# Designing a minibinder for an MmcB-related protein

The site on this MmcB-related DNA repair protein from Maricaulis poses a mixed chemical problem. Its strands present small hydrophobic residues, glycines and backbone groups, with aromatic, polar and charged side chains nearby. A binder has to cover the nonpolar surface while compensating polar groups for the water they lose.

Target sequence: MEHAGLMDLTDVASASNPDIDDAQALMRGAARLLWQMGFSAIPEFILPDGRRADLMAIGRKGEMTIVEIKSGIADFRADNKWENYQGYCERIYFAVSQRFPHELIPEHAGLIVADGFGGAVVRESPVLALAPARRKALTLRFARAAADRLMRVDEGPTPSL

Starting minibinder, 86 residues: MDEFIQATNDFFNYADRRGAEVDIRRFIALRSALFSALEGGRRDPTQLREFKDEINSIVESYDGDDPEFDRLYRALIDAVDALLRQ

In silico complex, binder last:
């Protein structure tokens, strides 16, 4: 019966799924796994259509992988956000904690189980087609985003990875 | 501690990628409980032995002569044994 509306917001936060609500730990573990797989990742990457991917990762040959973090029960809607990413990556994963019910994760995506120490791929993502021109544009966008964030870390309080 | 976490992740990810029989959920559960206890200053020999048994089970499932896997295994087992001796 989880009413994820206004009435349940306080109860979900306080009654608590601390393991599920620890999005930063999941983010760190997923990023560590991606690094071990040979990827470089940027959190909260803005795609050309304005949507935000939780992690965007680029492989040594320019392979694009998106990882979406599912840490909160209130956050778990099967919305069309992940479907919109299919045109911007060759692989897509959902990263969840061990306690998250993996049956809720769409079978069209890969599955990562993670915590703050690291993670593992439990289900491989299908390889999706990504047009070469789109990959080239995303590579440029990735490089500019990384450079901009590096400069902001040196100058401001804006958080970086 | 960071070295232990890294050795664990290196071994596990290599084993999984090379086709050893790895129960991913069980391994993550064991190492998460162990690492959380160690960060809290708790060293439980039963947890360490269970972790060691899981590592050995993974290695026994792998049928091959792989010097890199041997190095990763030895590095991890030596770290676990050092903790058991403390």

All structures and outcomes here are computed predictions, and none has been confirmed by experiment. Every substitution is in the binder, and each trial is compared with the running best, initially the starting design.

## Trial 1: Arg31 to Ser and Glu39 to Lys

Changing Arg31 to Ser and Glu39 to Lys, both in helix 2, is expected to reduce affinity greatly. Arg31 forms a salt bridge with target Asp115, and Glu39 rests against target Phe117. The variant cannot be placed reliably on the target. Losing the salt bridge is a plausible cause, but neither substitution is tested alone.

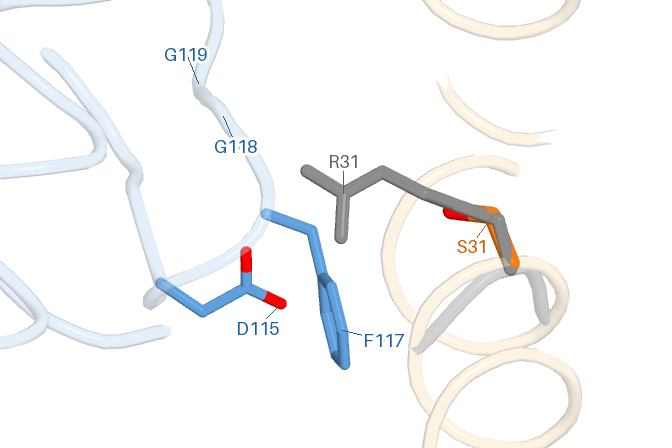
Arg31 to Ser, with the variant overlaid on the earlier pose, shows the old side chain in gray, the new in orange, and target Asp115, Phe117, Gly118 and Gly119 in blue. The close-ups each come from a single predicted structure, whose polar contacts are dashed; the text follows the consensus of the predictions, so the two can differ.

## Trial 2: Phe12 to Leu and Arg26 to Lys

Together, Phe12 to Leu in helix 1 and Arg26 to Lys in helix 2 are expected to enhance affinity greatly. Leucine keeps the contact with target Ala120, while neither residue at position 26 engages the target steadily. Binder Asn9 and Asp10 gain hydrogen bonds to target Gln36, and Asn13 to the target's Gly119 backbone, although helix 2 loses some interactions with target Gln98 and Asp115. The smaller leucine may let helix 1 settle closer, but the credit belongs to the pair. Both join the running best.

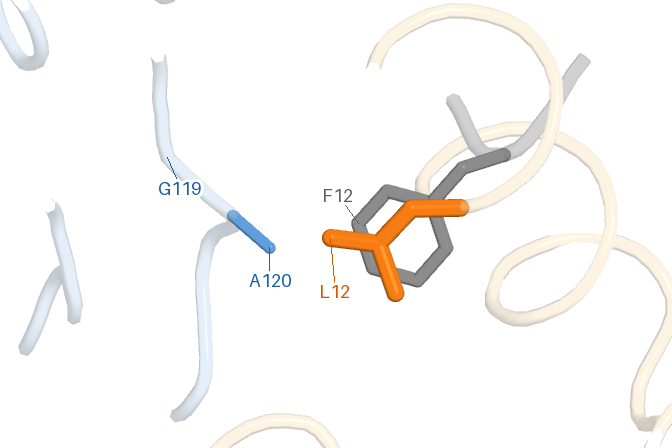
Phe12 to Leu beside target Gly119 and Ala120.

## Trial 3: Ile24 to Val and Arg25 to Gln

Reduced affinity is expected from Ile24 to Val with Arg25 to Gln, in helix 2. Valine still meets target Ala120 and Val122, and adds Val113. Arginine hydrogen-bonds to the backbone of target Gln98 and Phe100, whereas the shorter glutamine bonds only to Gln98, which may contribute to the decline.

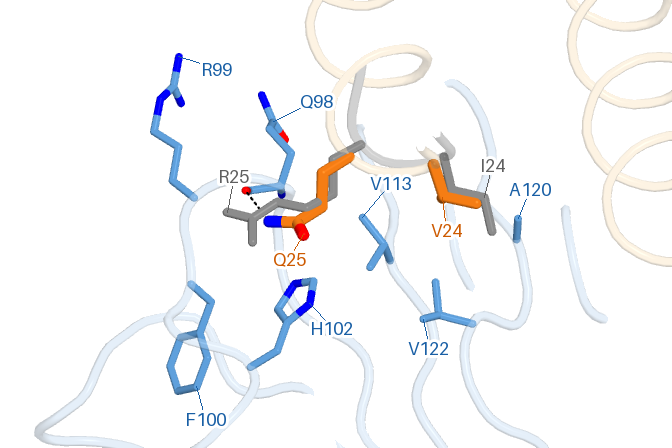
Ile24 to Val and Arg25 to Gln near target Gln98, Phe100, Val113 and Val122.

## Trial 4: Ile24 to Phe

Ile24 to Phe is expected to reduce affinity sharply. Isoleucine lies against target Ala120 and Val122, and the variant has no dependable binding arrangement. The rigid ring is probably too bulky for this spot.

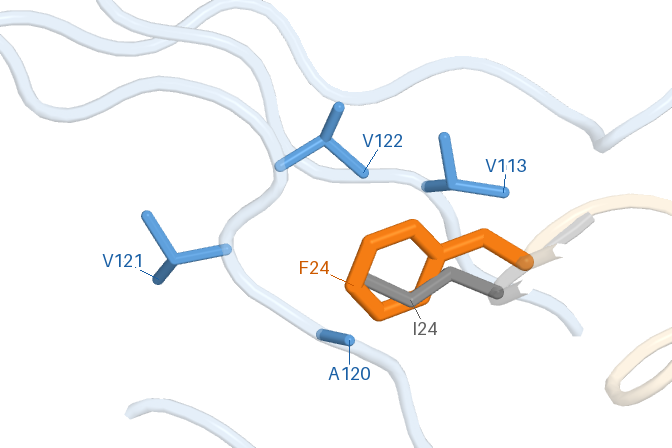
Ile24 to Phe with target Val113, Ala120, Val121 and Val122.

## Trial 5: Phe35 to Met

With Phe35 to Met in helix 2, expected affinity is about unchanged. Both side chains touch target Phe117, though binder Arg31 loses contact with target Gly118. A long, flexible hydrophobic chain apparently can stand in for the ring. The running best keeps Phe35.

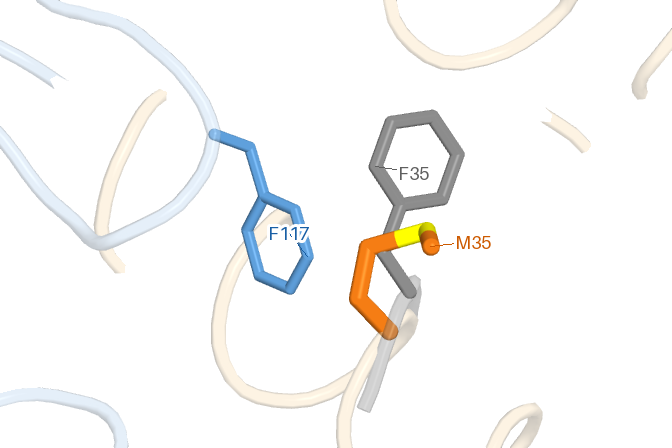
Phe35 to Met beside target Phe117.

## Trial 6: Ile24 to Trp

A large reduction in affinity is expected for Ile24 to Trp. Where isoleucine fits against target Ala120 and Val122, tryptophan yields no trustworthy model of the complex. As with phenylalanine, crowding is a likely explanation.

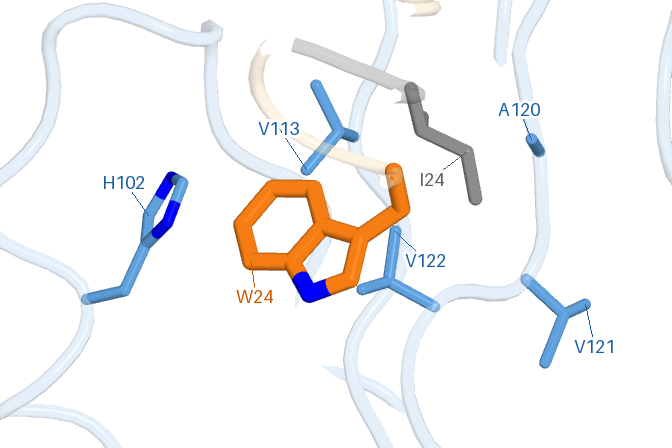
Ile24 to Trp among target His102, Val113, Ala120 and Val122.

## Trial 7: Arg25 to Val and Phe35 to Trp

Combining Arg25 to Val with Phe35 to Trp is expected to reduce affinity substantially. Valine touches target Gln98 and His102 but cannot supply arginine's hydrogen bonds. Tryptophan stays against target Phe117, while binder Arg31 loses contact with target Phe117 and Gly118, and Ser32 with target Asp115. Missing bonds, added bulk or both could be responsible.

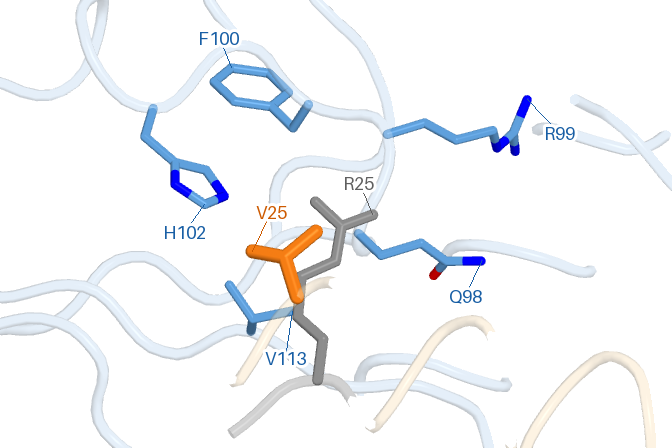
Arg25 to Val near target Gln98, Phe100 and His102.

## Trial 8: Phe35 to Val

Phe35 to Val is expected to reduce affinity greatly. Valine still reaches target Phe117, but binder Ala29 parts from target Gln98, and Arg31 from target Gly118. Since methionine is tolerated, short, branched valine probably covers too little of the target's ring.

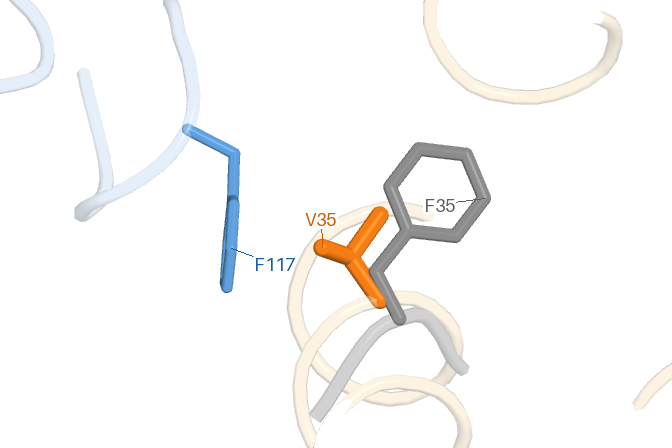
Phe35 to Val beside target Phe117, with the old binder overlaid on the new pose.

## Trial 9: Asp16 to Asn

In helix 1, Asp16 to Asn is expected to enhance affinity. Aspartate only grazes target Val121, whereas asparagine hydrogen-bonds to its backbone. The likely reason is that an amide can donate a hydrogen bond, which the similarly sized carboxylate cannot. Asn16 is carried into the running best.

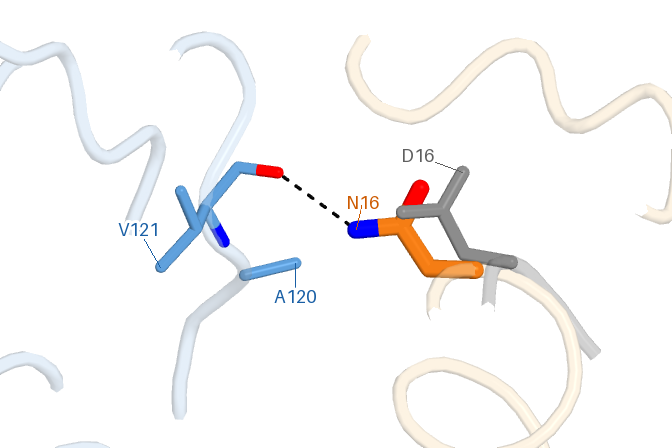
Asp16 to Asn alongside target Ala120 and Val121.

## Trial 10: Ile24 to Arg and Arg25 to Leu

Much reduced affinity is expected when Ile24 to Arg accompanies Arg25 to Leu. Arg24 gains a hydrogen bond to the target's Val121 backbone but leaves target Val113. Leu25 touches target His102 and Val113, giving up the bonds to the Gln98 and Phe100 backbone. The new bond seemingly cannot offset those losses and a charge placed on nonpolar surface.

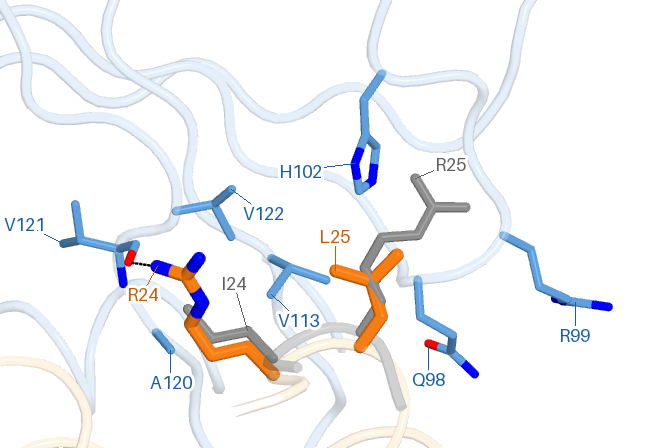
Ile24 to Arg and Arg25 to Leu with target Gln98, His102, Val113 and Val121.

## Trial 11: Asn9 to Leu and Arg25 to Lys

Asn9 to Leu in helix 1, paired with Arg25 to Lys, is expected to reduce affinity steeply. Position 9 trades hydrogen bonds with target Gln36 and the Phe117 backbone for contact with target Arg32 and Gly118. Lysine keeps the positive charge but leans on target His102 without arginine's backbone bonds. Either loss could matter.

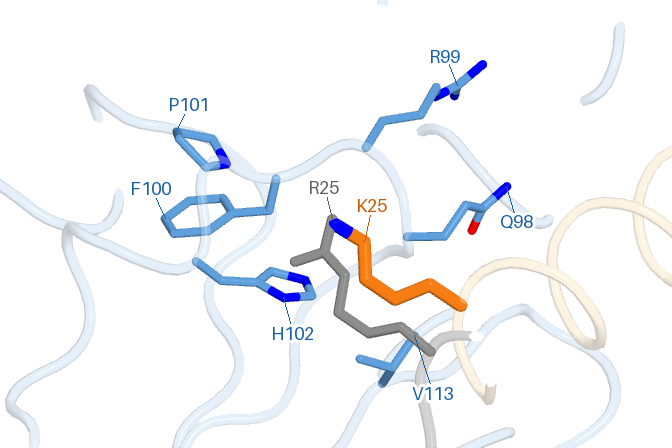
Arg25 to Lys near target Gln98, Phe100 and His102.

## Trial 12: Ile28 to Phe

Changing Ile28 to Phe in helix 2 is expected to reduce affinity. The ring retains contact with target Val113, Ala114, Asp115 and Gly119 and adds Gln98 and Ala120. However, binder Ile24, Ala29 and Arg31 lose touch with target Ala120, Gln98 and Gly118, respectively, suggesting that it displaces its neighbors.

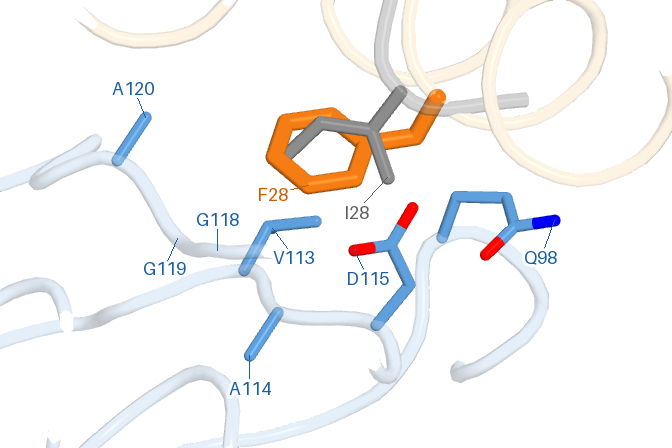
Ile28 to Phe among target Gln98, Val113, Asp115 and Ala120.

## Trial 13: Glu39 to Tyr

Glu39 to Tyr is expected to leave affinity much the same. Either side chain lies against target Phe117, so a negative charge seems unnecessary and a ring brings no evident benefit. The running best retains Glu39.

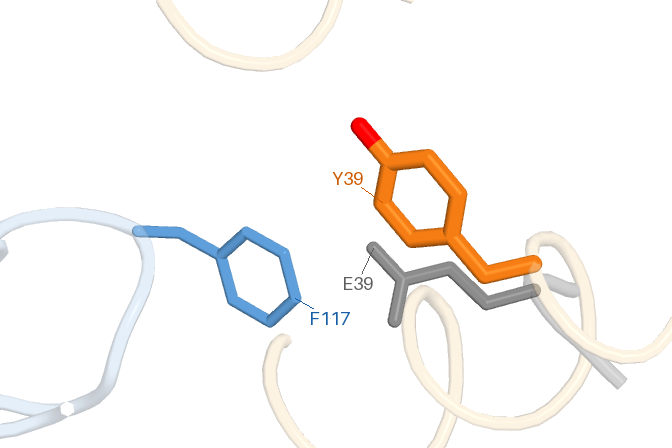
Glu39 to Tyr beside target Phe117.

## Trial 14: Ile24 to Thr

A reduction in affinity is expected from Ile24 to Thr. Isoleucine spans target Val113, Ala120 and Val122, but threonine reaches only Val122, and binder Asn16 loses its bond to target Val121. The smaller, polar side chain probably fills this hydrophobic patch poorly.

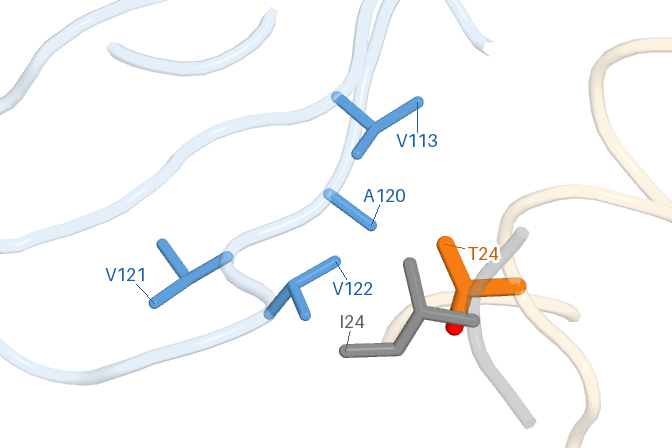
Ile24 to Thr with target Val113, Ala120, Val121 and Val122.

## Trial 15: Asn16 to Ile and Phe35 to Met

Asn16 to Ile plus Phe35 to Met is expected to reduce affinity greatly. Isoleucine merely brushes target Ala120, Val121 and Val122, without asparagine's hydrogen bond, and binder Asn13 loses its bond to target Gln36. Methionine keeps the contact with target Phe117 and is neutral alone on an earlier running best, so position 16 is the likelier cause.

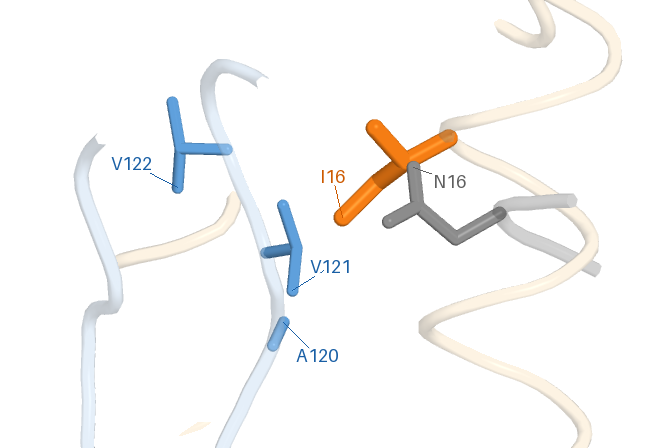
Asn16 to Ile alongside target Ala120, Val121 and Val122.

## The resulting design

The overall best comes from trial 9 and carries Phe12 to Leu, Asp16 to Asn and Arg26 to Lys. Together these substitutions are expected to enhance affinity greatly over the start.

Final sequence: MDEFIQATNDFLNYANRRGAEVDIRKFIALRSALFSALEGGRRDPTQLREFKDEINSIVESYDGDDPEFDRLYRALIDAVDALLRQ

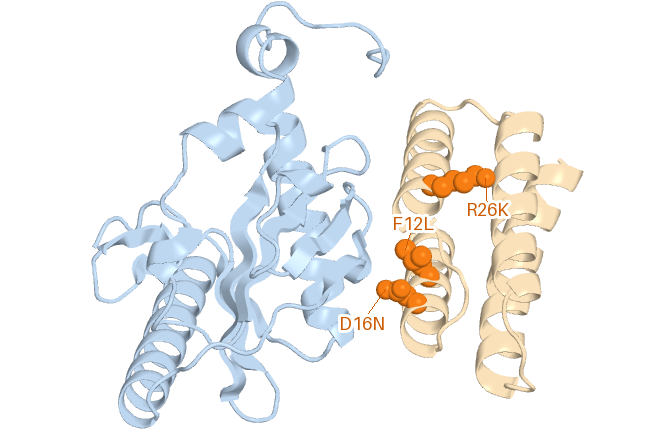
The whole final complex, with the target pale blue, the binder pale orange, and side chains that differ from the start as orange spheres.

## What this target wants from a binder

The predictions favor well-fitted hydrophobic side chains bordered by hydrogen bonds to the target's backbone. On binder helix 1, Asn9, Asn13 and Asn16 bond to the backbone of target Phe117, Gly119 and Val121, respectively, while Asn9, Asp10 and Asn13 engage target Gln36. The amide at position 16 has the most direct support. Binder Leu12, against target Ala120, is favored in combination with Lys26.

On helix 2, the predictions favor isoleucine at positions 24 and 28 over the target's strands, and phenylalanine or methionine at 35 against target Phe117. Position 39 accepts glutamate or tyrosine. Binder Arg25, bonded to the backbone of target Gln98 and Phe100, and Arg31, paired with target Asp115, appear worth keeping, although each is replaced only alongside another substitution.

The changes to avoid, according to the predictions, are aromatic bulk at binder position 24 or 28, a small polar residue at 24, a short branched one at 35, and trading hydrogen bonds to the target's backbone for nonpolar contact.